Q: One arginine on the target has a leucine, an aspartate and a lysine of the binder gathered around it. The target is a DUF4351 domain-containing protein from Nocardia, possibly just one domain of it, and its partner is a 79-residue minibinder.

Target sequence: MTGADRLRAEGRVEGRVEGRAEGRVEGEAKVLIRQITRKFGIPSAQVADTVRSAGTAQLELWADRILTATTLDEIFAP

Starting binder: MSEEDKAVDAFLEVKDMMKEYLKKQGKDKSSVLEVKVVELTEDRIVAYVKADVDGEIRYYKAIIYKNGDMEVEEVDGFQ

Backbone model:
Amino acid sequence: MTGADRLRAEGRVEGRVEGRAEGRVEGEAKVLIRQITRKFGIPSAQVADTVRSAGTAQLELWADRILTATTLDEIFAP
Amino acid sequence: MSEEDKAVDAFLEVKDMMKEYLKKQGKDKSSVLEVKVVELTEDRIVAYVKADVDGEIRYYKAIIYKNGDMEVEEVDGFQ
């Protein structure tokens, strides 16, 4: 029963457990989106896409910046 | 799992499923612009979605059920 529910849910997010979950960067992106949400509220879909397409180095930089940022622009500045 | 974590998960799930829906409609140049989750229960997620569909702004109501089924209806705007 619970296994079937998890498989259905995983199918809906377009990933099998093994397929998309192998991306450690995907997990980092989700954590950053959560941090953004906690500080600034639910972000735009564009912000979420930006975060989810970034590599590890970029994500770590943004994760450091969010600690002191007062706006989203400060996080994503060049 | 906190309420905020559930909200983020719901937001991302709606965004991803809505993008897939639009792709299946042949709207390859579409993008999801906004997602507003208005109901999040153990049974379903109800959300309003703003999307750019072939250069036009369109609004949808999406219902995603616990079993993963989704209903999508075009609407006039956010409630």
């Amino acid at each position: 029963m619970t296994g079937a529910d998890r498989l259905r849910a995983e199918g809906r997010v377009e990933g099998r457990v093994e397929g998309r979950a192998e991306g450690r960067v995907e997990g980092e992106a989700k954590v950053l989106i959560r941090q953004i949400t906690r500080k600034f509220g639910i972000p735009s879909a564009q912000v979420a896409d930006t975060v989810r397409s970034a590599g590890t180095a970029q994500l770590e930089l943004w994760a450091d910046r969010i600690l002191t940022a007062t706006t989203l622009d400060e996080i994503f500045a060049p | 799992m906190s309420e905020e974590d559930k909200a983020v998960d719901a937001f991302l799930e709606v965004k991803d499923m809505m993008k897939e829906y639009l792709k299946k409609q042949g709207k390859d140049k579409s993008s999801v612009l906004e997602v507003k989750v208005v109901e999040l229960t153990e049974d379903r997620i109800v959300a309003y979605v703003k999307a750019d569909v072939d250069g036009e702004i369109r609004y949808y109501k999406a219902i995603i059920y616990k079993n993963g089924d989704m209903e999508v209806e075009e609407v006039d705007g956010f409630q």

How do they meet?

A: That arginine is R52. The binder's first helix lies across it and the target's K30, R34 and R38, and also meets a less polar target patch of I42, P43, A45 and A48. All structures and binding effects here come from computation rather than measurement. Each mutant is compared with the parent, the best design so far.

Q: The binder's K15, in the first helix, rests on target A45 and forms a salt bridge with D49, close to the like-charged R52. What does K15Y do?

A: It is predicted to diminish binding. The mutant cannot be placed reliably on the target, perhaps because a rigid aromatic ring fits poorly here.

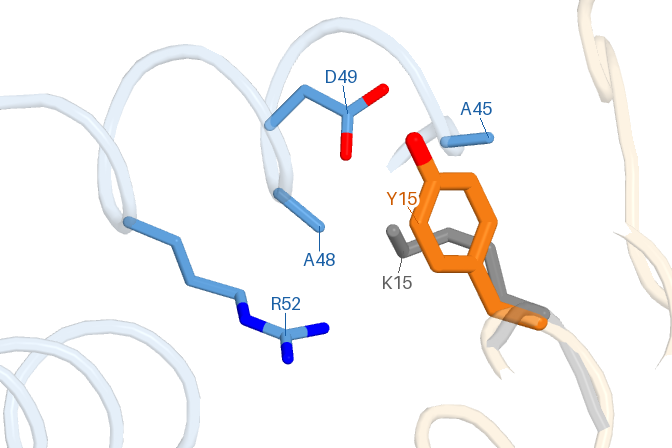
K15Y laid onto the parent's pose, with the old side chain gray, the new one orange, and target A45, A48, D49 and R52 blue. These views use one predicted model apiece and draw its polar contacts as dashes; only those that persist from model to model count as bonds in the text.

Q: In the same helix, D5 lies against target R34 and pairs with its charge. How about D5Q?

A: This mutant is predicted to bind more weakly, and its position is uncertain. Glutamine can hydrogen-bond but is neutral, which suggests that the charge matters.

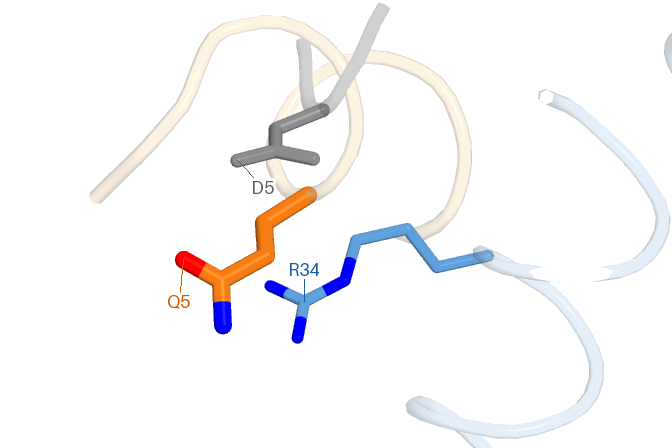
D5Q beside target R34.

Q: Farther along, D16 makes a salt bridge with target R52. What happens with D16V?

A: The swap is predicted to be severely damaging. No dependable complex emerges, plausibly because valine offers nothing to balance the arginine's charge.

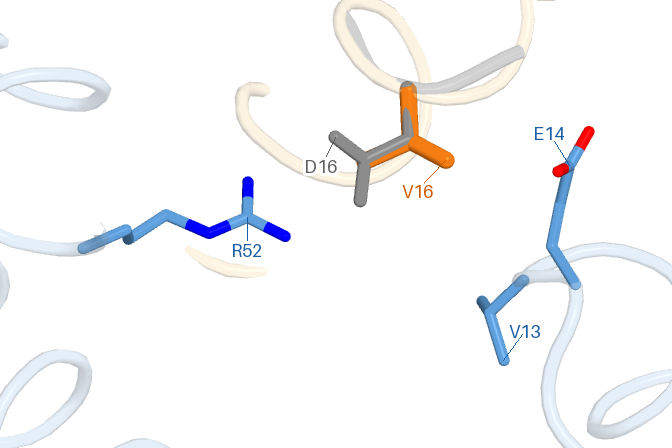
D16V laid onto the parent's pose, with target V13, E14 and R52.

Q: Near the helix's start, E4 touches target R38 and forms a salt bridge with it. And E4R?

A: Weaker binding is predicted, with no clear docking arrangement. Reversing the charge probably turns attraction to R38 into repulsion.

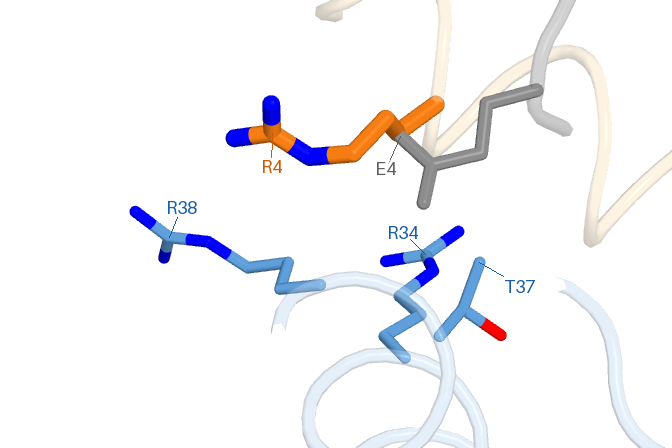
E4R with target R34, T37 and R38.

Q: Binder L12 leans on target R52 from the middle of the helix. What comes of L12A?

A: It is predicted to diminish binding greatly, leaving the placement in doubt. Arginine has a hydrocarbon stem that leucine can cover, and alanine is probably too short for that.

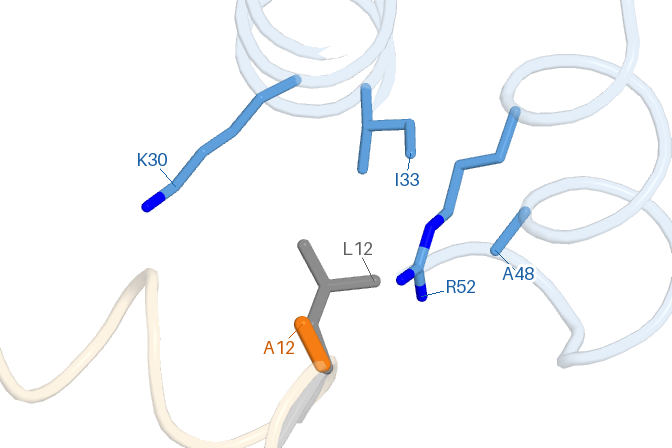
L12A laid onto the parent's pose, with target K30, I33, A48 and R52.

Q: L33, in the binder's first strand, shares a backbone hydrogen bond with target A45. How does L33I fare?

A: It is predicted to be tolerated, with no real change, so the parent stays. The bond persists, as makes sense for a contact between main-chain atoms.

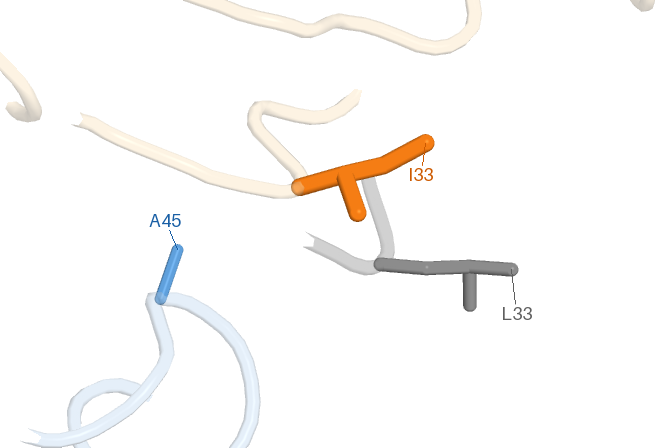
L33I beside target A45.

Q: Back at binder E4, the partner of target R38, what about E4W?

A: The swap is predicted to be damaging, and no trustworthy contacts can be assigned. Tryptophan and arginine both remove the negative charge, which is the simplest shared explanation.

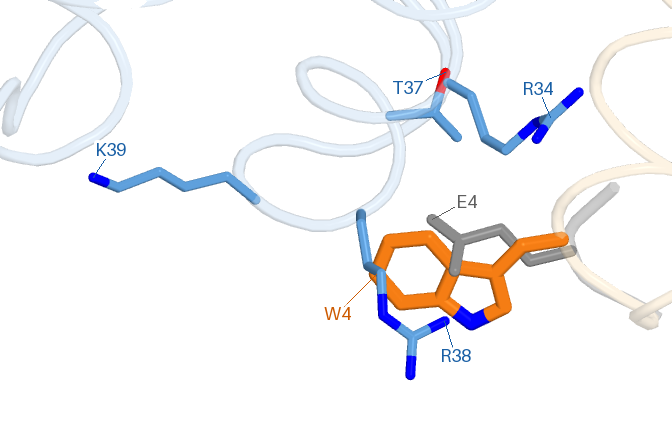
E4W laid onto the parent's pose, with target R34, T37, R38 and K39.

Q: D16Y puts an aromatic ring where the binder paired with target R52. What follows?

A: This mutant is predicted to bind far more weakly. Its orientation is unresolved, but tyrosine apparently replaces the carboxylate no better than valine does.

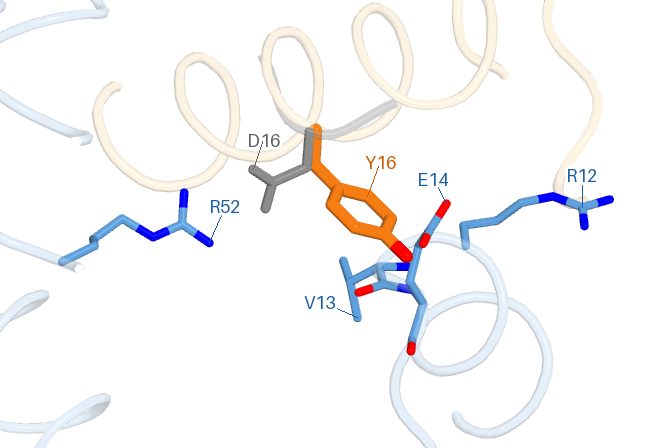
D16Y laid onto the parent's pose, with target R12, V13, E14 and R52.

Q: E20, also in the binder's first helix, has no consistent target contact. What does E20A do?

A: Predicted binding is about the same, and the swap is not kept. The binder shifts and its L33 loses the hydrogen bond to target A45, so that bond may be dispensable.

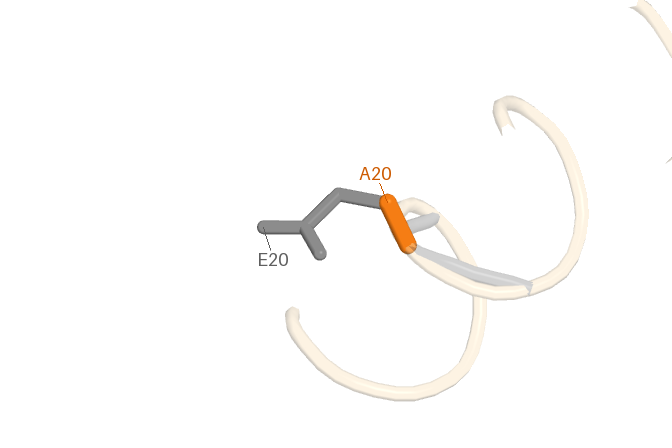
E20A with the parent laid onto the new pose and no target residue near enough to draw.

Q: What about K15M, at the binder lysine that touches target A45 and pairs with D49 near R52?

A: It is predicted to boost binding, and this mutant becomes the parent. M15 nestles against target A45 and A48, while binder K19 takes over the salt bridge to D49, itself coming near R52. Flexible, nonpolar methionine probably suits these alanines better than charged lysine or bulky tyrosine.

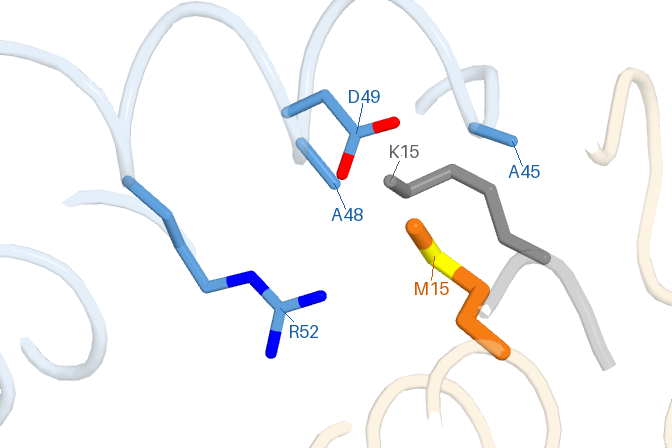
K15M with target A45, A48, D49 and R52.

Q: In this parent, D5 lies against target R34 and pairs with both R34 and R38. How does D5Y compare?

A: Binding is predicted to diminish. Y5 still rests on R34, but the position's salt bridges are gone. A new one between binder E13 and target R12 apparently does not compensate.

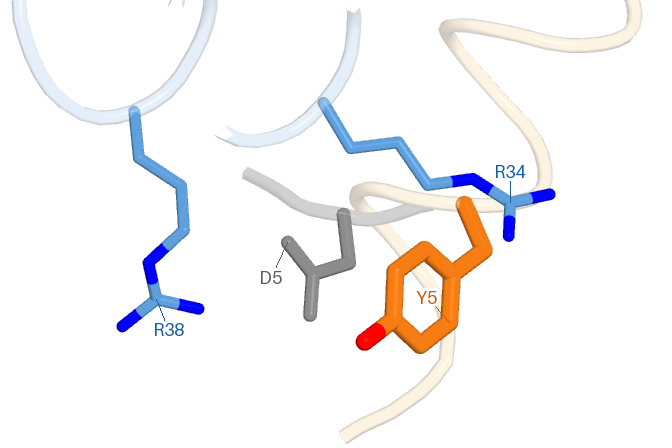
D5Y with target R34 and R38.

Q: Binder D16 now pairs with target R12 as well as R52. And D16G?

A: It is predicted to be very damaging, and the complex has no reliable geometry. Glycine may loosen the helix, but lost charge is the likely cause it shares with valine and tyrosine.

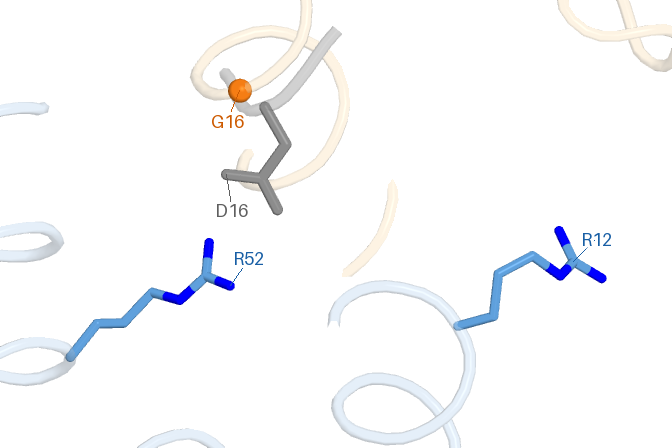
D16G with target R12 and R52.

Q: What does D5P do, again replacing the aspartate facing target R34 and R38?

A: The mutant is predicted to bind more weakly. P5 only grazes R34 and makes no salt bridge. Proline can disturb a helix, though the missing charge would also explain glutamine and tyrosine here.

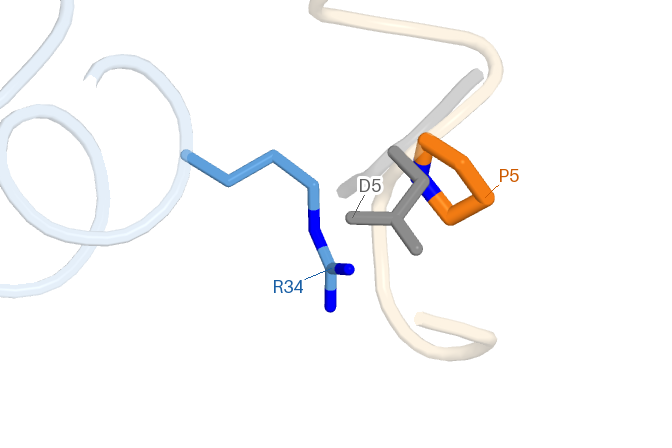
D5P beside target R34, with the parent laid onto the new pose.

Q: V32, in the binder's first strand, just brushes target A45. What about V32L?

A: This swap is predicted to be advantageous and joins K15M in the parent. L32 lightly touches target A45 and Q46, and binder K19 no longer sits close to target R52. Longer reach or eased repulsion may contribute, though the new contact is slight.

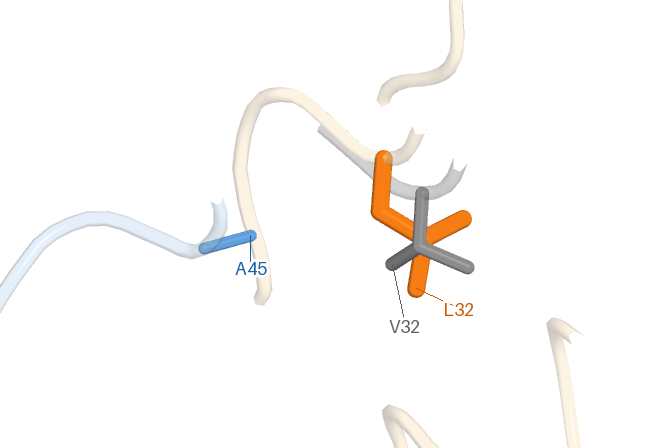
V32L beside target A45.

Q: K50, in the binder's second strand, makes no lasting contact with the target. How does K50M fare?

A: It is predicted to bind more tightly, so the swap is carried forward too. M50 makes no lasting contact either, and the interface does not explain the gain.

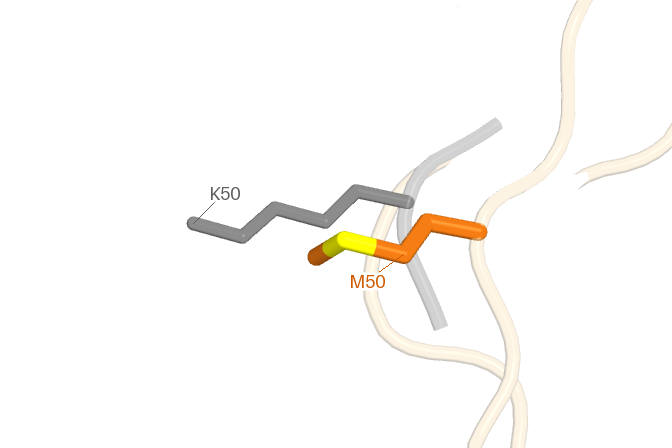
K50M, with no target residue close enough to draw.

Q: The binder's K19 reaches from the first helix to form a salt bridge with target D49. What happens with K19D?

A: It is predicted to diminish binding sharply. D19 puts a negative charge beside D49, presumably exchanging attraction for repulsion.

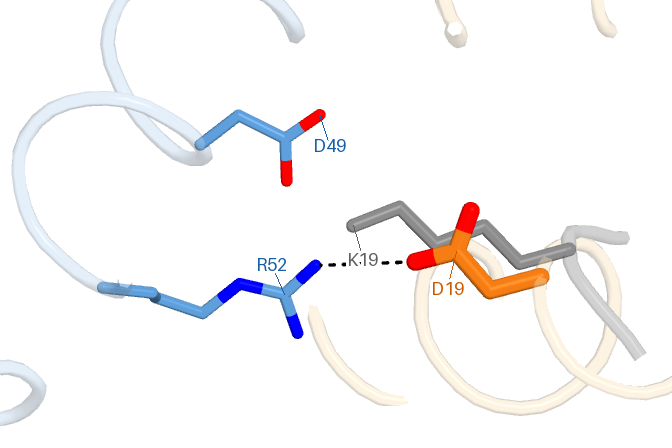
K19D with target D49 and R52.

Q: D76 sits in a binder loop, with no regular target partner. And D76E?

A: The swap is predicted to be neutral, so the parent stands. The binder's placement shifts, but E76 likewise finds no partner, which may be why the extra length matters little.

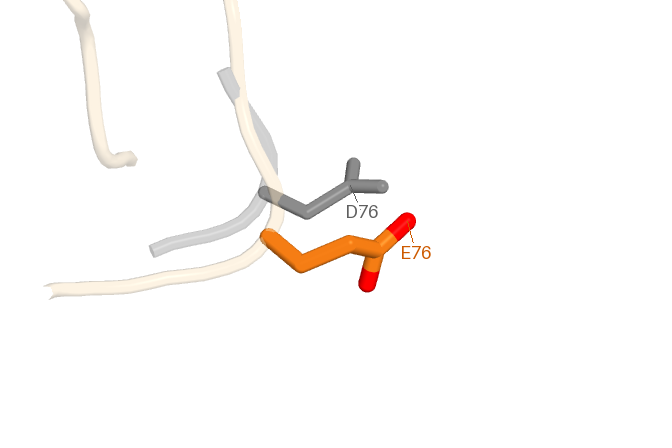
D76E, with no target residue within drawing range.

Q: Which design comes out best overall?

A: The one carrying K15M, V32L and K50M. It is predicted to bind far more tightly than the starting binder, and its interface is modelled with confidence.

Final binder: MSEEDKAVDAFLEVMDMMKEYLKKQGKDKSSLLEVKVVELTEDRIVAYVMADVDGEIRYYKAIIYKNGDMEVEEVDGFQ

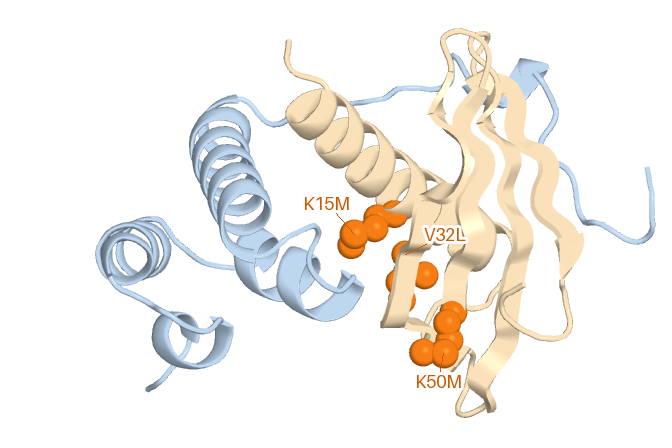
The whole final complex, with the target pale blue, the binder pale orange, and side chains changed from the start as orange spheres.

Q: What does this target want from a binder?

A: The predictions favor a helix that matches the target's charges locally. That means acidic side chains at binder positions 4, 5 and 16: E4 facing target R38, D5 facing R34 and R38, and above all D16 facing R52. Binder position 19 calls for a positive charge, opposite target D49.

Among these charges, they favor nonpolar side chains of suitable size, with binder L12 against target K30 and R52, and M15 against target A45 and A48. Binder V8 covers target R34 and T37, F11 covers target I42, P43 and A48, and D9 pairs with target K30 and R34, though no swap tests those positions. In the binder's strands, leucine is preferred at 32 and methionine at 50, for less clear reasons.

The predictions argue against removing the charge at binder positions 4, 5 or 16, reversing it at 4 or 19, trimming L12 to alanine, or placing tyrosine at 15.